The target was an N-acetyltransferase from an unclassified Mesorhizobium.

Target sequence: MTLGQYGGWYVIAANRLVGFCGFKGPPDPRGLVEIGFSIAAPHQRNGYARQAVALLLARASADPIVTGVAARTLPHLEASRRVLEACGFKLSETIADDKLGVVLRYVRSLIDVLSQ

Starting minibinder: LKKNTIHLKPQSPNDEEIVQELLDLSEQKIETEEELEKKLEEIKEKFKGKKKPKKSFDEIAKEISEIVKKREPDFTLDNLI

A model of the two together, with the target as the first chain:
Amino acid sequence: MTLGQYGGWYVIAANRLVGFCGFKGPPDPRGLVEIGFSIAAPHQRNGYARQAVALLLARASADPIVTGVAARTLPHLEASRRVLEACGFKLSETIADDKLGVVLRYVRSLIDVLSQ
Amino acid sequence: LKKNTIHLKPQSPNDEEIVQELLDLSEQKIETEEELEKKLEEIKEKFKGKKKPKKSFDEIAKEISEIVKKREPDFTLDNLI
């Protein structure tokens, strides 16, 4: 992926459309790129969201400008939080949103400075 | 076909028509991953080169959900933010 390739992908399982995922925009000044993902309700609990996030992480890792990946979710969306945590994201901040209330921002670093 | 493995197909500018084509896949007898990849490539080539105004990720996801709900009422992408 290059910096100019921001967009989304249809998620296909077998021969069925099950969801949508992608990059919400270019990396910010810190090199963080935000992702979105959703698997439609009838198709959840099949590991599709985890696979989608893993593929987005692999694409982000291929871009040397990208230092990490961010994702937003809500406190009550337990399945989304578990997917992010299983994919190595950690809660980075809470955001007060006038419409949504508390929004959780998760971040996965792609730079392993601790392994030096 | 292995239903525990996903494919990512790039979003195209003409979302309503391509979403209908993707929905139609479930009505077809596709038995191998090679057949599936061939069908997905045919759909990609059919809509190649069409232009539309750039939309945010969230706008596209909402449009896809609305299109699919006409055929699959339980198809919601409401947990995107």
């Amino acid at each position: 992926m290059t910096l100019g390739q921001y967009g989304g992908w249809y998620v296909i399982a077998a021969n069925r459309l099950v969801g949508f995922c992608g990059f919400k925009g270019p990396p910010d000044p810190r090199g963080l790129v935000e992702i979105g993902f959703s698997i439609a309700a009838p198709h959840q609990r099949n590991g599709y969201a985890r696979q989608a996030v893993a593929l987005l992480l692999a694409r982000a890792s291929a871009d040397p400008i990208v230092t990490g990946v961010a994702a937003r979710t809500l406190p009550h969306l337990e399945a989304s939080r578990r997917v992010l945590e299983a994919c190595g994201f950690k809660l980075s901040e809470t955001i007060a949103d006038d419409k949504l209330g508390v929004v959780l921002r998760y971040v996965r670093s792609l730079i392993d400075v601790l392994s030096q | 076909l292995k239903k525990n493995t996903i494919h990512l197909k790039p979003q195209s500018p003409n979302d309503e028509e391509i979403v209908q084509e993707l929905l139609d896949l479930s009505e077809q007898k596709i038995e191998t991953e090679e057949e599936l990849e061939k069908k997905l490539e045919e759909i990609k080539e059919k809509f190649k080169g069409k232009k539309k105004p750039k939309k945010s990720f969230d706008e596209i996801a909402k449009e896809i959900s609305e299109i699919v709900k006409k055929r699959e009422p339980d198809f919601t992408l409401d947990n995107l933010i």

Every structure and outcome here reflects a computed view of the interface, and none was measured in a lab.

The first step made two substitutions in the binder, Leu36Ile and Ile64Ala. Leu36, in the second helix, rested against target Ala14 and Asn15, while Ile64, in the third, lay on target Tyr10 and Phe20. With both in place, the design was predicted to bind far worse. No reliable pose emerged. Alanine may have left a gap beside the two aromatic rings, but neither substitution was tried alone.

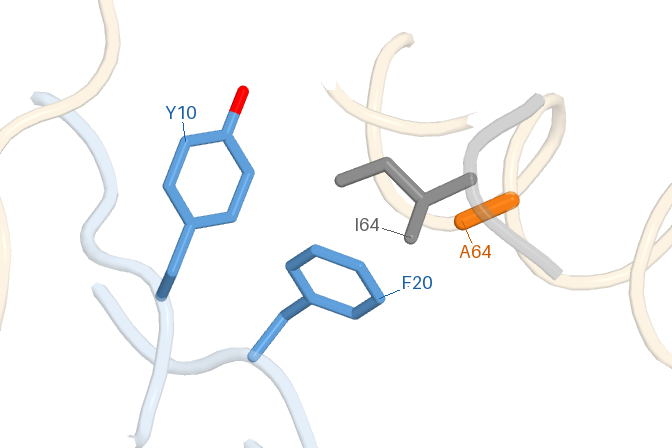
Ile64Ala beside target Tyr10 and Phe20, with the old side chain in gray, the new one in orange and target residues in blue. Only one of the repeated predictions is pictured each time, with dashes for its possible hydrogen bonds; a bond that most other predictions lack is treated as absent in the text.

Phe75Gln changed a binder loop residue that sat against target Leu17, Val18 and Ala40. Edited this way, the binder was expected to bind much less strongly. It could not be placed with confidence, probably because a polar amide is a poor replacement for a ring on such a greasy patch.

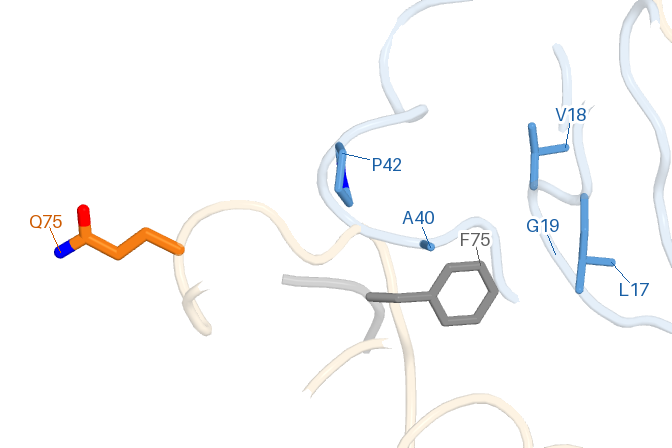
Phe75Gln, laid onto the earlier pose, with target Leu17, Val18, Gly19, Ala40 and Pro42.

Next came Asp15Ile with Asp78Gly. Asp15, in the binder's first helix, hydrogen-bonded to target Tyr10, and Asp78, in its tail loop, grazed target Ser38. The pair was predicted to benefit binding, and this design became the template for further steps. Ile15 only brushed Tyr10, but the Gly78 backbone formed a hydrogen bond to Ser38, while binder Ile81 lost one to target Lys24. Glycine's flexibility may have helped the tail settle, though either substitution could have been responsible.

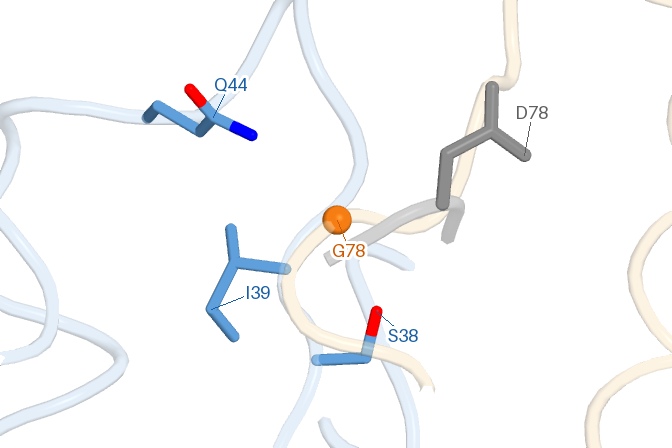
Asp78Gly with target Ser38, Ile39 and Gln44.

Leu77Ser altered the neighboring tail residue, which leaned on target Ser38 and Ala40. Modelling suggested that this left affinity far lower than before. No convincing complex formed, so the leucine may have been a hydrophobic anchor that small, polar serine could not replace.

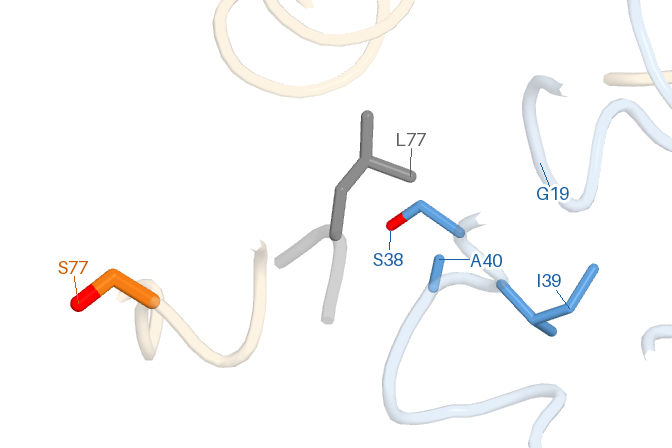
Leu77Ser, laid onto the earlier pose, with target Gly19, Ser38, Ile39 and Ala40.

Leu25Glu fell in the binder's first helix, where the leucine pressed against target Asn15 and made a backbone hydrogen bond to it. Under this variant, the computed interaction was strongly disfavored. The binder's position became uncertain, perhaps because a charge had replaced useful nonpolar packing.

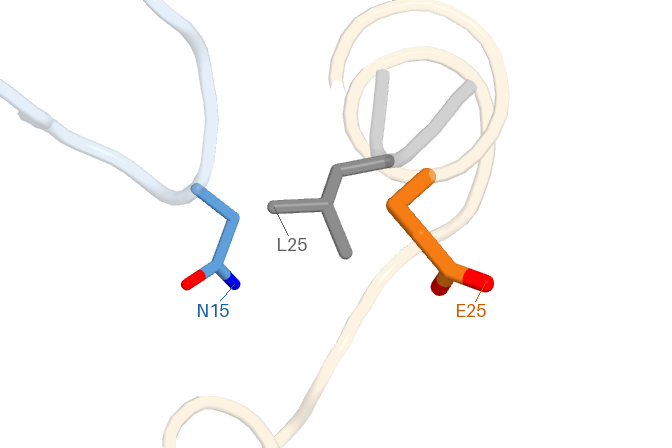
Leu25Glu beside target Asn15.

Phe57Arg and Glu72Lys came together. Phe57, in the binder's third helix, nestled among target Phe20, Cys21, Gly22, Lys24 and Gly36, and its loop residue Glu72 formed a salt bridge with target Arg16. The mutant was expected to bind far less avidly than the template. Arg57 kept only Lys24, and Lys72 had no lasting partner. Lost aromatic packing and a positive charge near Arg16 were both plausible causes.

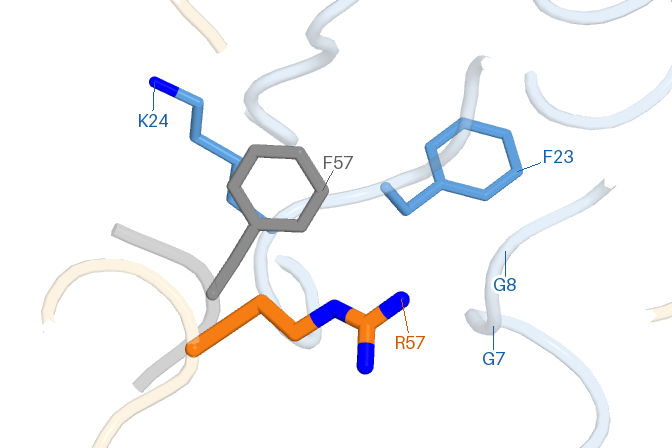
Phe57Arg, with the old binder laid onto the new pose, near target Gly7, Gly8, Phe23 and Lys24.

Ile6Val was then paired with Asp58Arg. Ile6, just before the binder's strand, touched target Val11, Tyr48, Gln51, Ala52 and Leu55, and Asp58, in its third helix, made a salt bridge with target Lys24. With both in place, predicted binding was about the same, so neither was kept. Val6 no longer reached Ala52 or Leu55, and Arg58 made no stable contact, suggesting that the salt bridge contributed little.

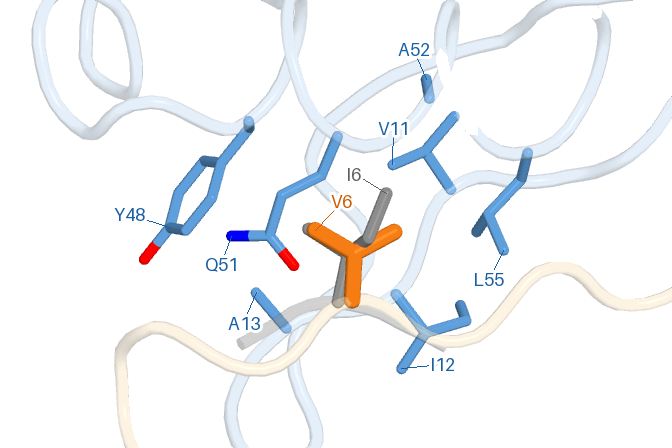
Ile6Val among target Val11, Tyr48, Gln51, Ala52 and Leu55.

The following step tried Ile6Val alone, against that same patch. So edited, the binder was expected to bind about as strongly, and the template stood. Valine retained target Val11, Tyr48 and Gln51, including the backbone hydrogen bond to Gln51, which apparently sufficed.

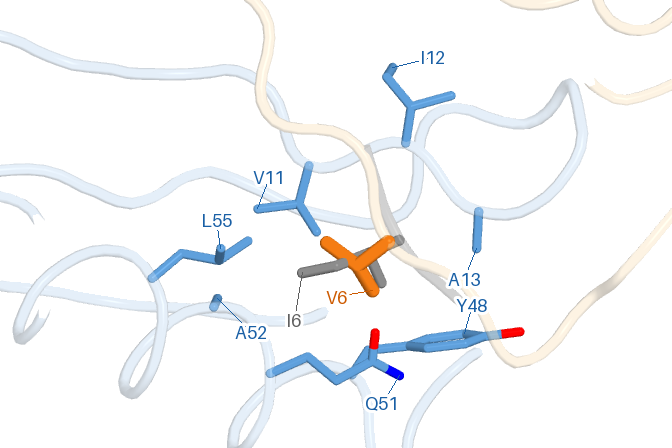
Ile6Val on its own, with target Val11, Tyr48, Gln51, Ala52 and Leu55.

Lys9Leu changed the binder's strand where it paired, backbone to backbone, with target Tyr10. Relative to the template, it was predicted to be highly beneficial, and it was carried forward. Leu9 kept the hydrogen bond and also lay against the tyrosine. Elsewhere, binder Ser26 and Gln28 gained backbone hydrogen bonds to target Asn15, and binder Leu77 reached target Gly19. Leucine probably suited the aromatic surface better than a flexible, charged lysine.

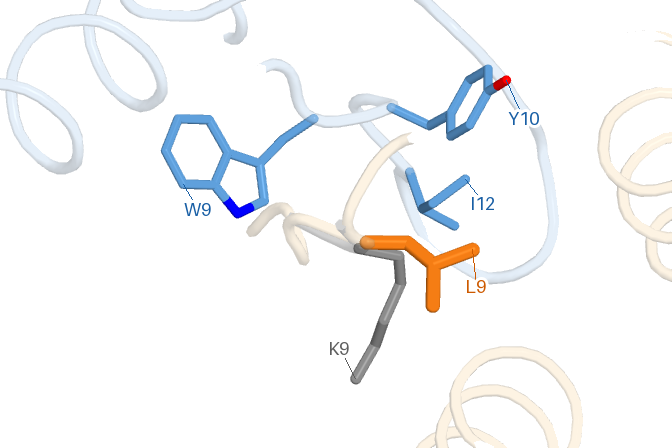
Lys9Leu with target Trp9, Tyr10 and Ile12.

Ser65Thr altered a position in the binder's third helix that had no regular contact with the target. Modelled affinity stayed roughly where it was, and the template was retained. Threonine did not engage the target either, which may explain the result, although some tail contacts shifted.

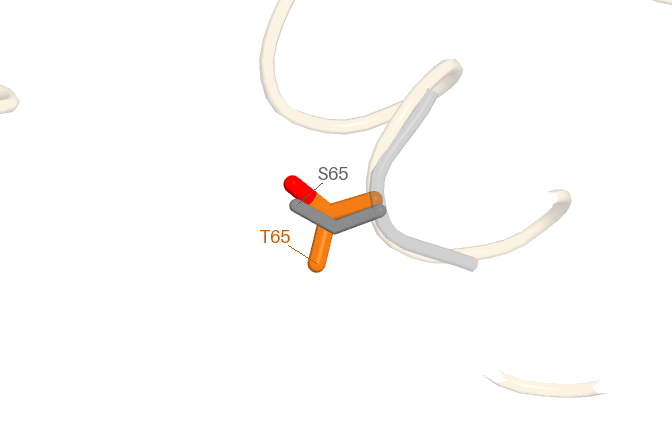
Ser65Thr, with no target residue close enough to draw.

Ile6Val returned on the template carrying Leu9, where the isoleucine still touched the same target residues. The predicted interaction was essentially unaffected, and isoleucine stayed. Valine again gave up target Ala52 and Leu55, reinforcing the impression that those contacts were dispensable.

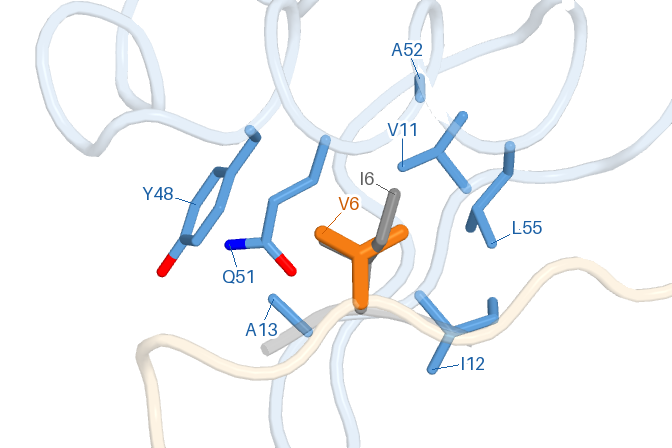
Ile6Val beside target Val11, Ile12, Ala13, Tyr48, Gln51, Ala52 and Leu55.

Ile18Val and Leu80Ile changed two binder residues, one in the first helix against target Tyr10 and one in the tail against target Ser38. The mutant was expected to bind much as the template did and was set aside. Both new residues kept their partners, as might be expected of conservative swaps, though binder Leu25 and Leu77 lost some packing.

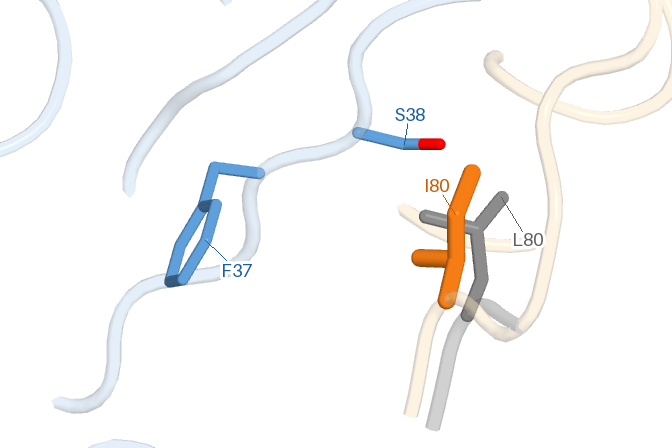
Leu80Ile with target Phe37 and Ser38.

Ile18Val was next combined with Lys52Pro, at a binder loop position that skimmed target Gln5 and Tyr6. With these in place, computed binding was about the same, and neither was adopted. Val18 still met target Tyr10, while Pro52 had no persistent contact. The lysine's glancing touch probably mattered little.

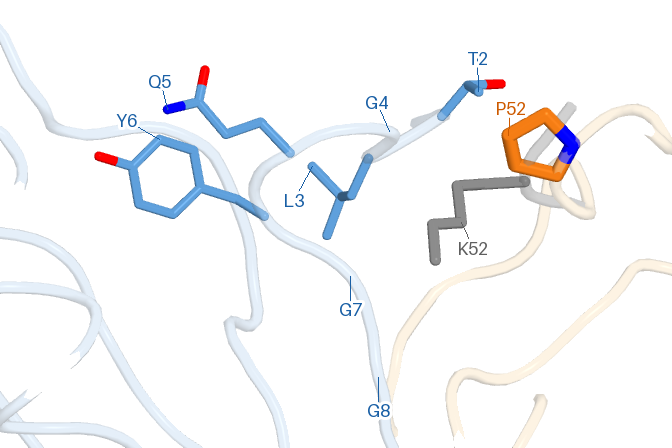
Lys52Pro near the target stretch from Thr2 to Gly8.

His7Tyr replaced a binder strand residue whose backbone paired with that of target Ile12. Edited this way, the binder was predicted to bind about as strongly, so histidine remained. The hydrogen bond survived, presumably because it did not depend on the side chain.

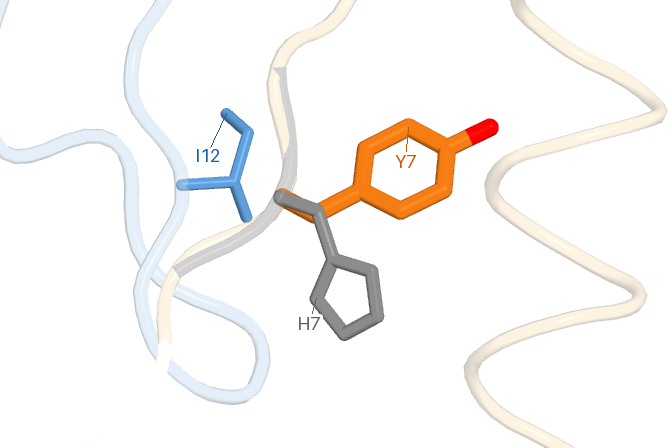
His7Tyr beside target Ile12.

Thr76Arg changed a binder tail residue that shared a backbone hydrogen bond with target Ala41. It was predicted to be roughly neutral and was not kept. Arg76 lost that bond and only grazed target Ile39, Ala40 and Ala41. Its hydrophobic neighbors may have been enough to hold the tail.

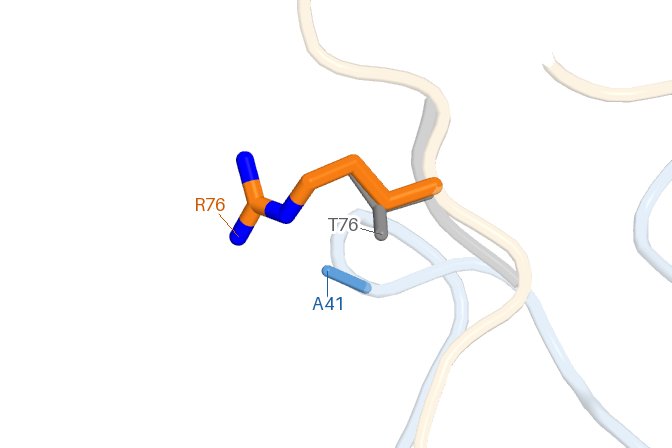
Thr76Arg beside target Ala41.

Gln11Phe sat just past the binder's strand, where glutamine paired with the backbone of target Gly8 and touched Gly8, Tyr10 and Phe20. The mutant was expected to bind about as avidly as the template, which stayed unchanged. Phe11 kept those contacts and added target Trp9, but several binder contacts with target Asn15 disappeared. Gains and losses may have cancelled.

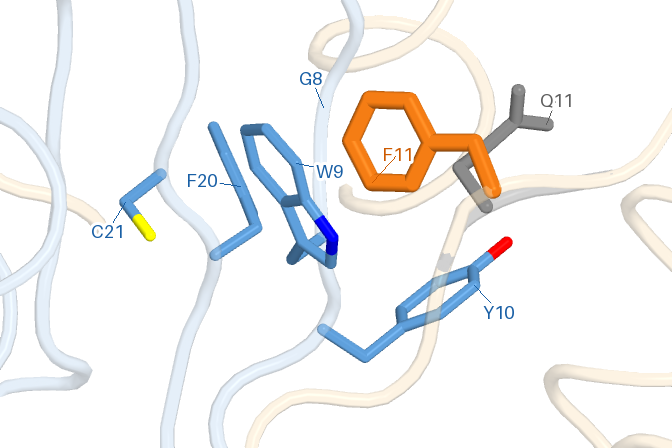
Gln11Phe with target Gly8, Trp9, Tyr10, Phe20 and Cys21.

The best design carried Asp15Ile, Asp78Gly and Lys9Leu. It had a confidently modelled interface and was predicted to bind far better than the starting binder.

Final sequence: LKKNTIHLLPQSPNIEEIVQELLDLSEQKIETEEELEKKLEEIKEKFKGKKKPKKSFDEIAKEISEIVKKREPDFTLGNLI

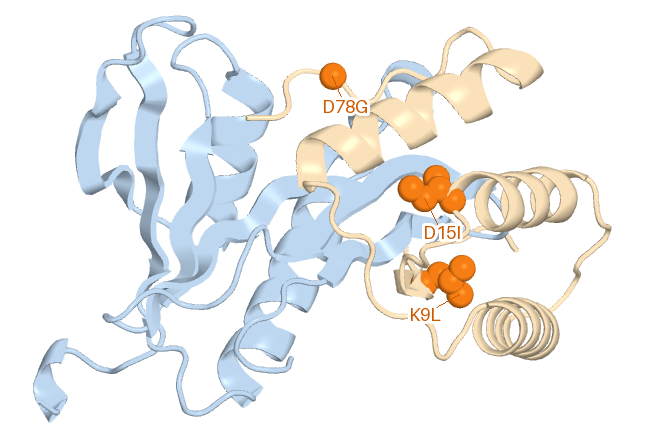
The final complex, with the target in pale blue, the binder in pale orange and side chains that differ from the start as orange spheres.

Overall, the predictions favored a binder that paired its strand with the target backbone at Tyr10 and Ile12 and covered the nearby surface with hydrophobic side chains. Leucine at binder position 9 was the clearest gain, and Ile15 with Gly78 helped as a pair. Binder Leu25, Phe75 and Leu77 appeared to need large nonpolar side chains, since a polar or charged replacement at each sharply reduced predicted binding. Keeping binder Leu36 with Ile64, and Phe57 with Glu72, was also favored, though each pair was only changed together.

Binder positions 6, 7, 11, 18, 52, 58, 65, 76 and 80 tolerated the substitutions tried without improving. What the predictions argued against most was shrinking the main hydrophobic anchors or making them polar.